Variants of a minibinder against a thiol:disulfide interchange protein

The target is a thiol:disulfide interchange protein from Betaproteobacteria.

Target sequence: MLLAGVGLAALGGFVQGAGAAPVAGRNYTVLDPALPVESADKIEVLEFFWYGCPHCYNLQPYMEKWVKTLPADALLRRVPAIFNERWARDAATFYAFEALGVLEKVHRPFFDAIHRDRLKSDNKQAMHEWLRKQSIDPEKFDQAVASFGVQSKVRRAMQLTAGYRIDGTPSLAVQGRYRISADQASSQEDMLATASYLIELARKGAAQK

Starting binder: VTKEDLKKVMKEMLDAKREYRELTKNNPMETMSDAVKNRKGELFIRANALRVKWNDLYEEWRDQQ

Here is the predicted structure of the unmutated complex.
């Protein structure tokens, strides 16, 4: 039976605890000066990740649920972190999936392939076999990886990794002003709760300017 | 690659990150000495190198299982 009740539900929308706000220097780091953001009209949340990172893999189910709860004035942008050439190759894979329009379909499955099925992402034959199972043309994938557009995004991801002074993965950044490393949180839920808090903090800062 | 190898690298990485954060907390930017700035830079580079090393060793350990 459907009931059309009008209740006082406005208070159920916030997630921050009344007495336990995240603490700068402990639960997140303030970036000063703030870094430029690419979103003109939304609060930008960056997820710095690597497909080979087990902590990034473990974060994915929590991230998928959390993204559905983002306010209309916030967005998530994924940035593959790059600390060496191996990470750069996996970053090129991420941007190739994006260029082929398949990223949302295969982002989680590619993590699964590496961590559950032990796919070696630097093995061309294994990658091609996996791509065929995903109904992705391996030749088009290889062409996307080699393209100027994908390689330009890989270089930008290197610049972002260095500019945000990323010290491990996963890491989150909010509006170029706040950074959360995984070891600053006691759980995946806490990491994402801190990100939600920082979205609110960034919103208040913009309203006061 | 053993679990003990993984634990050792993780501890070294977290120790470097902890010292970096303590130096940042205890030394305001306006008064931070060049010696502290240099040590922070060394710790940042070390922590990143150890993170990469740990992930490489983890994959190797996982594949041996």
């Amino acid at each position: 039976m459907l009931l059309a009740g009008v209740g006082l539900a406005a208070l159920g929308g916030f997630v921050q605890g009344a007495g336990a706000a995240p603490v700068a220097g402990r639960n997140y780091t303030v970036l000063d000066p703030a870094l430029p953001v690419e979103s003109a009209d939304k609060i930008e949340v960056l997820e710095f990740f690597w497909y080979g990172c087990p902590h990034c893999y473990n974060l994915q189910p929590y991230m998928e649920k959390w993204v559905k709860t983002l306010p209309a004035d916030a967005l998530l942008r994924r940035v593959p972190a790059i600390f060496n050439e191996r990470w750069a190759r996996d970053a090129a894979t991420f941007y190739a999936f994006e260029a082929l329009g398949v990223l949302e379909k295969v982002h989680r499955p590619f993590f699964d392939a590496i961590h559950r099925d032990r796919l070696k992402s630097d093995n061309k034959q294994a990658m091609h076999e996996w791509l065929r199972k995903q109904s992705i043309d391996p030749e088009k994938f290889d062409q996307a990886v080699a393209s100027f557009g994908v390689q330009s995004k890989v270089r930008r991801a290197m610049q972002l990794t260095a500019g945000y002074r990323i010290d491990g993965t996963p890491s989150l950044a909010v509006q170029g002003r706040y950074r959360i490393s995984a070891d600053q949180a006691s759980s995946q839920e806490d990491m994402l709760a801190t990100a939600s808090y920082l979205i609110e903090l960034a919103r208040k800062g913009a309203a006061q300017k | 690659v053993t679990k003990e190898d993984l634990k050792k690298v993780m501890k070294e990485m977290l120790d470097a990150k902890r010292e970096y954060r303590e130096l940042t907390k205890n030394n305001p930017m306006e008064t931070m000495s060049d010696a502290v700035k240099n040590r922070k830079g060394e710790l940042f580079i070390r922590a990143n190198a150890l993170r990469v090393k740990w992930n490489d060793l983890y994959e190797e350990w996982r594949d041996q299982q």

Every structure here is predicted, and every binding outcome is inferred from those predictions rather than measured.

In terms of binding the target, K17R is predicted to make the binder inferior to the running best, here the starting design. The mutation keeps a positive charge on the binder's first helix, but neither version can be placed reliably on the target, so contacts cannot explain the loss.

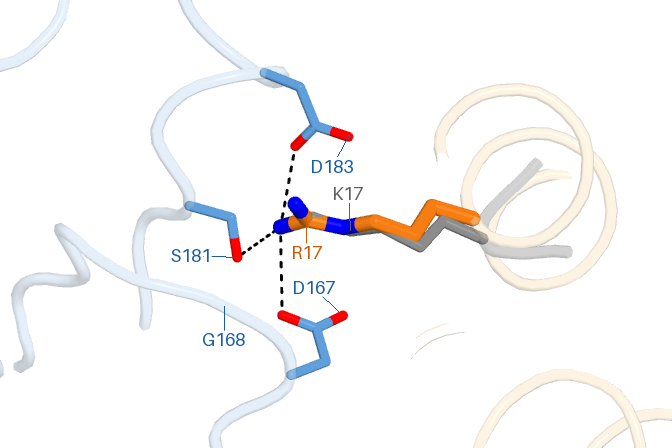
K17R near target D167, G168, S181 and D183, with the old side chain gray, the new one orange and target residues blue. Each close-up shows one of several predicted models, with close polar atoms joined by dashes; some don't hold up in repeat predictions, and the text doesn't count them.

F44A modifies the binder's second helix, and predicted affinity falls. An aromatic side chain shrinks to a methyl group, but with the binding mode still uncertain, we cannot say what the ring touches.

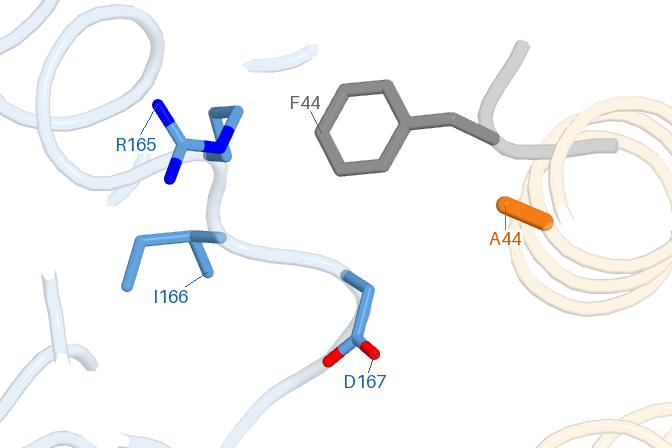
F44A beside target R165, I166 and D167.

Y58F is expected to render the binder less potent at binding than the running best. It removes just a hydroxyl from the second helix. Again neither complex is certain enough to interpret, and the starting design stays.

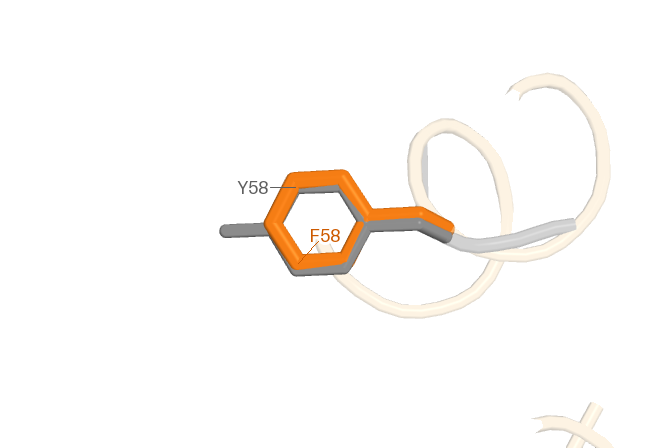
Y58F, with the old binder laid onto the new pose and no target residue close enough to draw.

Per the model, R51H greatly boosts affinity for the target. The previously uncertain complex now has a well-defined arrangement: H51, on the second helix, packs against target F83, W87, G168 and T169 and hydrogen-bonds to both the backbone and side chain of T169. A compact, polar ring probably suits this partly aromatic, partly polar site better than a long, charged arginine. R51H is carried forward.

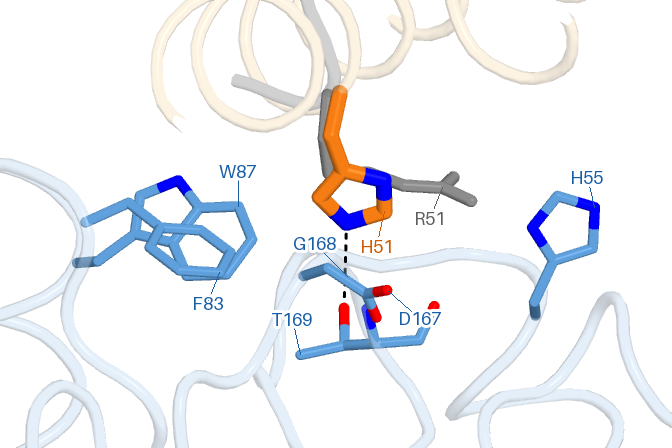
R51H among target H55, F83, W87, D167, G168 and T169.

Against this new running best, F44A is predicted to leave a poorer binder. This time we can see what is removed. Binder F44 lies against the target loop of R165, I166 and D167, while alanine makes no lasting contact. The lost packing is the likely cost, and phenylalanine stays.

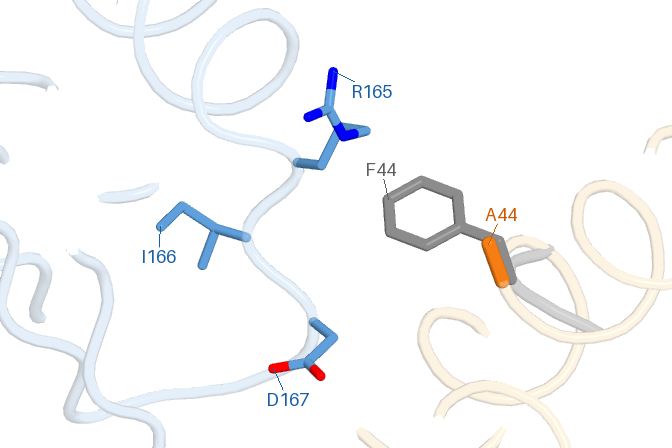
F44A against target R165, I166 and D167.

For binding the target, M13Y is predicted to make the binder superior to the running best. The methionine, on the first helix, has no consistent partner, whereas tyrosine hydrogen-bonds to the backbone of target D167. Binder R21 gives up its salt bridge to D167, so the new attachment to the loop appears to be worth more than that charge pair. M13Y is kept alongside R51H.

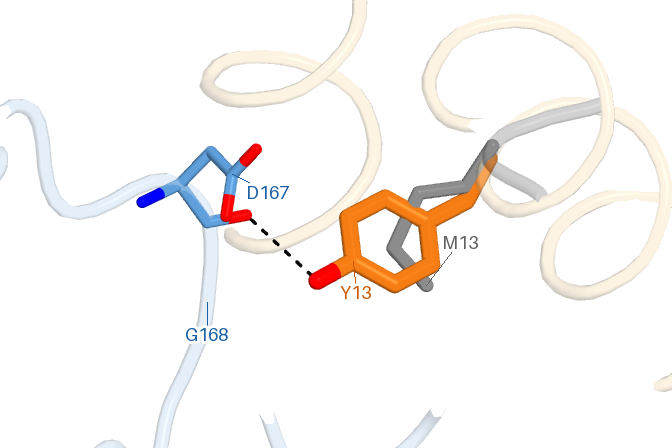
M13Y next to target D167 and G168.

With R62Q+D63Q, near the end of the second helix, modelled affinity falls sharply. In the running best, binder R62 hydrogen-bonds to the backbone of target I114 and makes a backbone hydrogen bond with target R118, while binder D63 forms a salt bridge with target K120. R62 also sits near the like charges of R118 and K120, yet neutralizing both binder residues leaves no reliable placement at all. The polar links presumably outweigh any repulsion, though the two mutations cannot be judged separately.

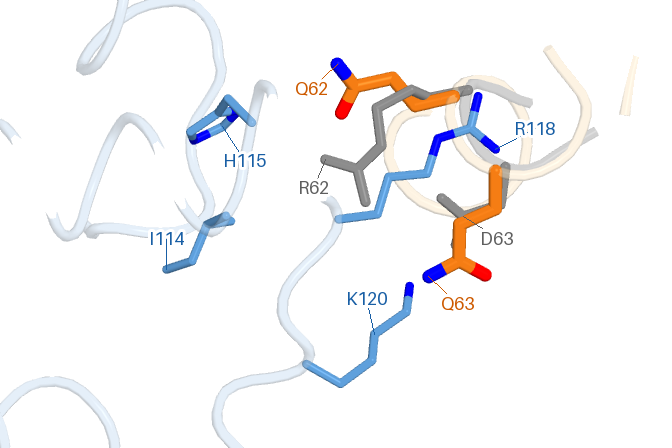
R62Q+D63Q laid onto the earlier design's pose, near target I114, H115, R118 and K120.

K17E+R21F is expected to render the binder far less potent at binding than the running best. On the first helix, K17 forms salt bridges with target D167 and D183, and R21 pairs with D183 and rests against target Q184. The variant no longer docks convincingly. A plausible reading is that this acidic patch needs positive partners, and the pair removes two of them while adding a negative charge.

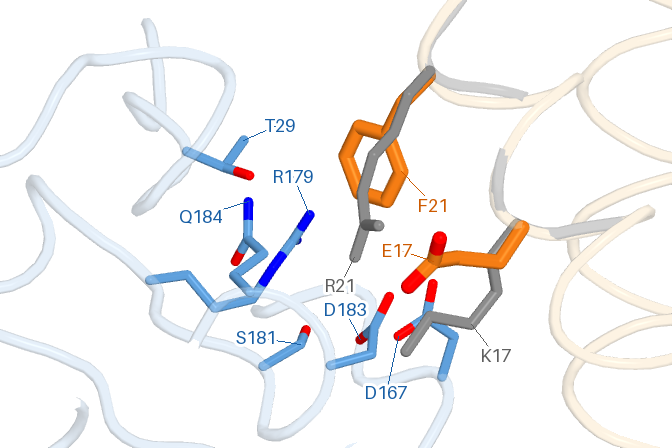
K17E+R21F laid onto the earlier design's pose, near target D167, R179, S181, D183 and Q184.

According to the model, H51E greatly lowers affinity. Glutamate keeps both hydrogen bonds to target T169 and still touches F83 and G168, but the packing against W87 and T169 goes, and binder F44 loses touch with target I166. The hydrogen bonds alone therefore seem insufficient. The site probably also favors a ring, and may penalize a carboxylate tucked beside aromatic side chains.

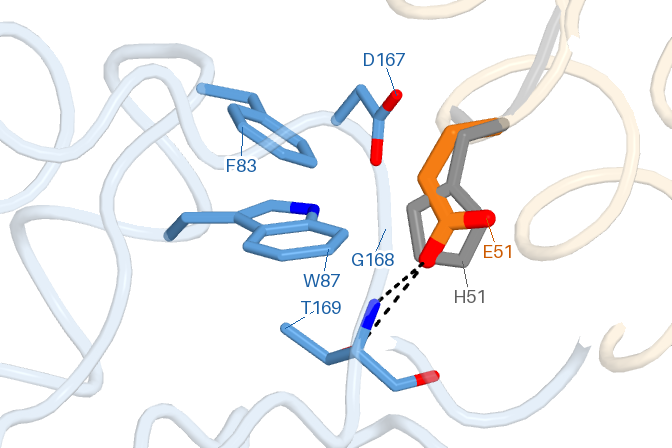
H51E among target F83, W87, D167, G168 and T169.

Against the running best, M29K+N48I is predicted to give a better binder. In the binder's loop, M29 has no stable contact, while K29 hydrogen-bonds to the backbone of target D32. On the second helix, N48 touches only target F83, whereas I48 packs against both F83 and D167, although binder F44 loses its contact with target I166. The gain could come from the new hydrogen bond, from a more hydrophobic neighbor for F83, or from both. The pair is carried forward with M13Y and R51H.

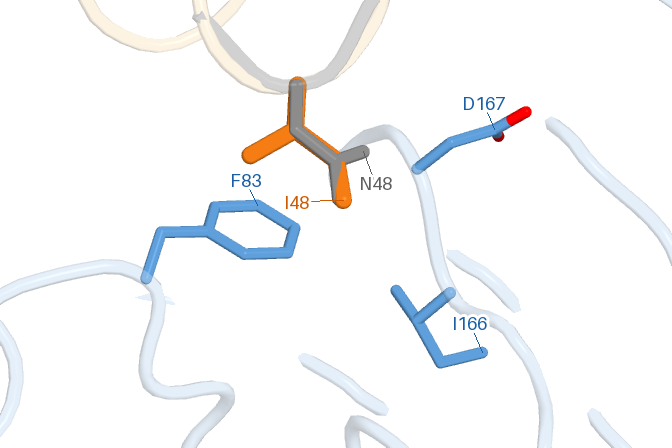
N48I beside target F83, I166 and D167.

In terms of predicted binding, H51F+V52W makes the binder far inferior to the running best. Phenylalanine packs against the same four target residues as histidine but cannot make its two hydrogen bonds to T169. Next door, binder V52 leans on target F83, while the bulkier tryptophan meets target N84 instead. Together with H51E, this suggests that position 51 needs both a ring and polar atoms, although V52W may account for some or all of this loss.

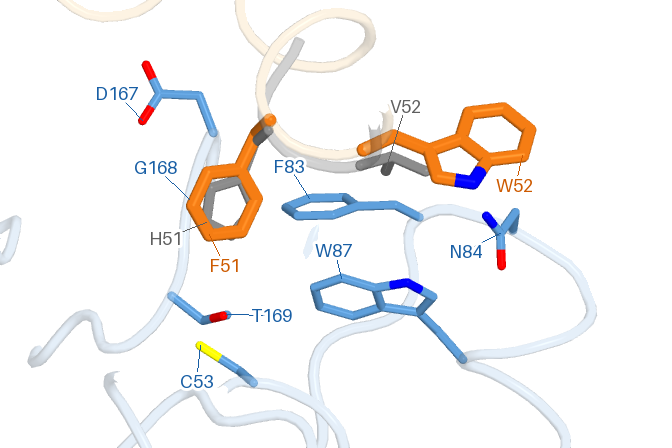
H51F+V52W near target C53, F83, N84, W87, G168 and T169.

L14I alters the first helix, and computed affinity holds about steady. Leucine and isoleucine both lie against target D183, so this contact seems indifferent to where the side chain branches. The running best keeps leucine.

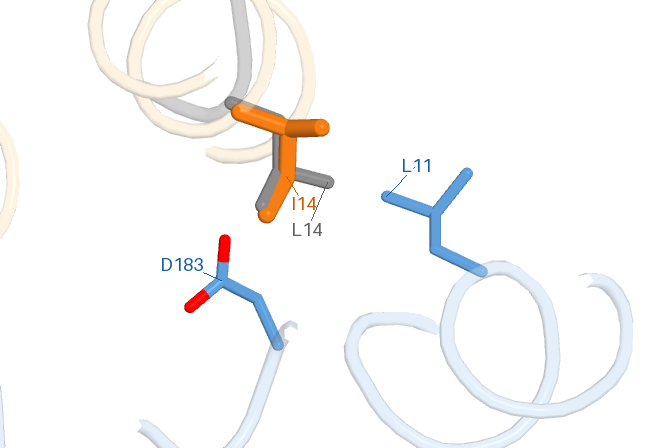
L14I with target L11 and D183.

E12Q+Y13H is expected to leave the binder about as potent at binding as the running best. Binder position 12 has no lasting target contact in either form. At position 13, histidine only grazes target D167, where tyrosine makes a backbone hydrogen bond, and binder K17 stops packing against target D183. Given the earlier gain from M13Y, the contacts do not explain why this costs so little. The pair is not adopted.

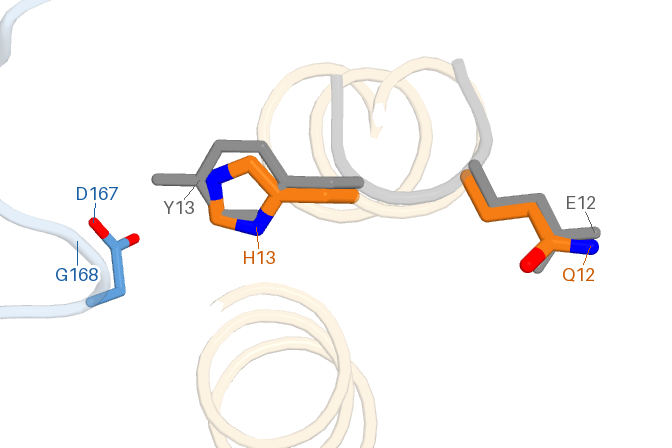
E12Q+Y13H with target D167 and G168.

Per the model, K17Y+Q65Y lowers affinity substantially. The binder adopts a different pose: instead of bridging target D167 and D183, residue 17 packs against target P36 and hydrogen-bonds to the backbone of V37. At the binder's C-terminus, Q65 only brushes target R118, and Y65 has no regular partner. Losing the lysine's salt bridges looks the likelier cause, but neither mutation is tested alone.

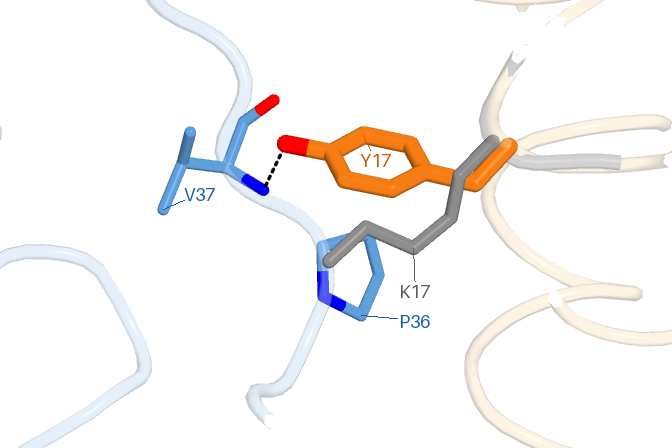
K17Y near target P36 and V37, with the old binder laid onto the new pose.

Compared with the running best, A47L+E59D is predicted to produce a much poorer binder. Both positions are on the second helix, where A47 just reaches target D167 and E59 forms salt bridges with target R86 and K120. The variant has no trustworthy placement. Leucine may crowd the target loop, or the shorter aspartate may fall short of its partners despite keeping the charge.

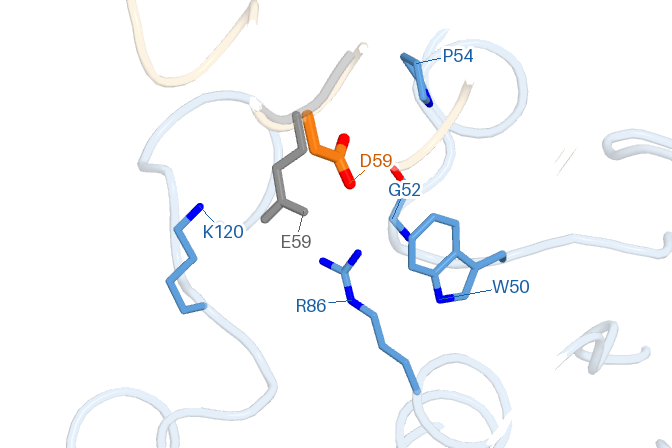
E59D laid onto the earlier design's pose, near target W50, G52, P54, R86 and K120.

For binding the target, F44A in the current background is predicted to be on par with the running best. Alanine again loses the ring's contacts, but these now involve only target R165 and D167. Since F44A was last tried, binder Y13 and I48 have gained their own hold on D167, which may make the ring dispensable. A residue's value can thus depend on its neighbors. F44 is retained.

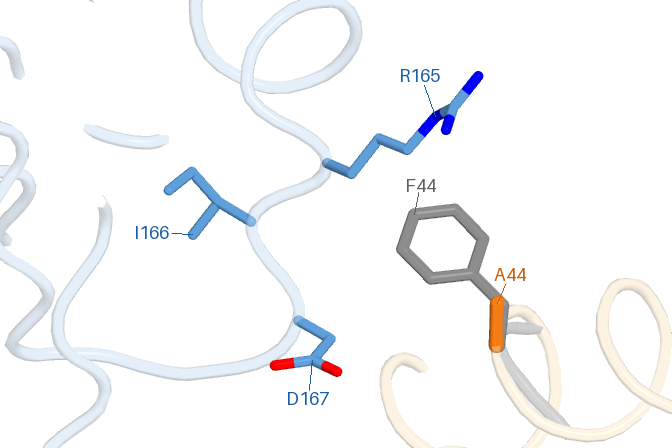
F44A alongside target R165, I166 and D167.

W54S changes the second helix, and predicted affinity stays about level. The tryptophan lies against target P54 and H55, and serine keeps neither contact. Meanwhile binder K17 gains a hydrogen bond to target S181. That may compensate, or the tryptophan may simply contribute less than its size suggests. The mutation is not carried forward.

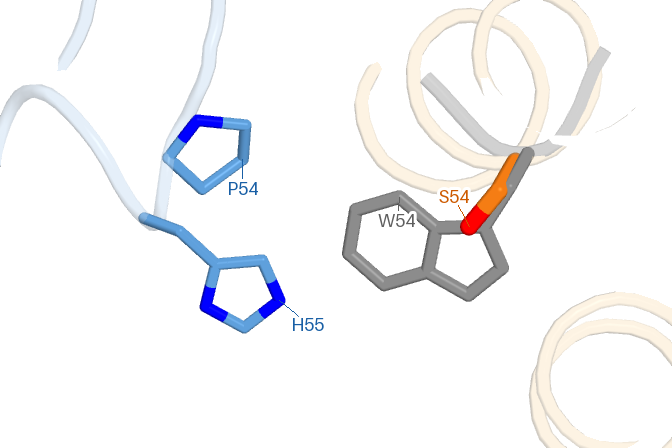
W54S beside target P54 and H55.

The best design overall is M13Y+M29K+N48I+R51H, which has a confidently modelled interface and is predicted to bind far better than the starting design.

Final binder: VTKEDLKKVMKEYLDAKREYRELTKNNPKETMSDAVKNRKGELFIRAIALHVKWNDLYEEWRDQQ

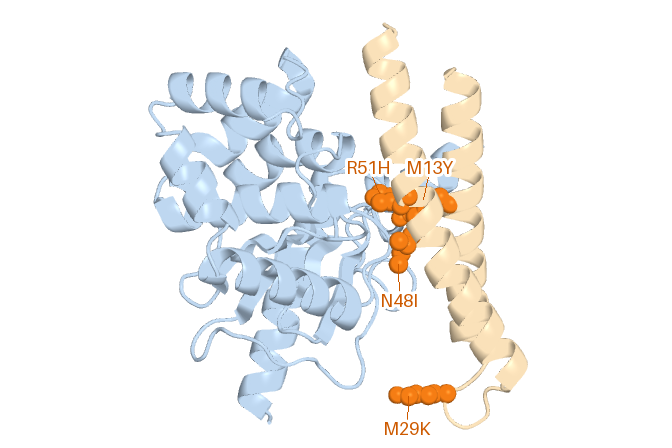
The whole final complex, with the target pale blue, the binder pale orange and the side chains that differ from the start as orange spheres.

Above all, the predictions favor histidine at binder position 51, where one side chain both packs against target F83 and W87 and hydrogen-bonds to T169. Around it, the best design places the moderately sized hydrophobic I48 and V52 against target F83. Tyrosine is favored over methionine at binder position 13, beside the backbone of target D167, though histidine appears tolerated. Binder K29 reaches the backbone of target D32, but its benefit cannot be separated from that of I48.

The predictions also favor complementary charge on both helices. The binder's positive K17 and R21 face the acidic patch of target D167 and D183, while its negative D56, E59 and D63 face the basic group of target R86, R118 and K120, with binder R62 adding hydrogen bonds nearby. Binder positions 14 and 54 look more forgiving, as does 44 once Y13, K29 and I48 are present.

The models argue against arginine or glutamate at position 51. From paired mutations, and so with less certainty about each one, they also disfavor removing the positive charges at 17 and 21, neutralizing 62 and 63, combining phenylalanine at 51 with tryptophan at 52, and enlarging A47 while shortening E59.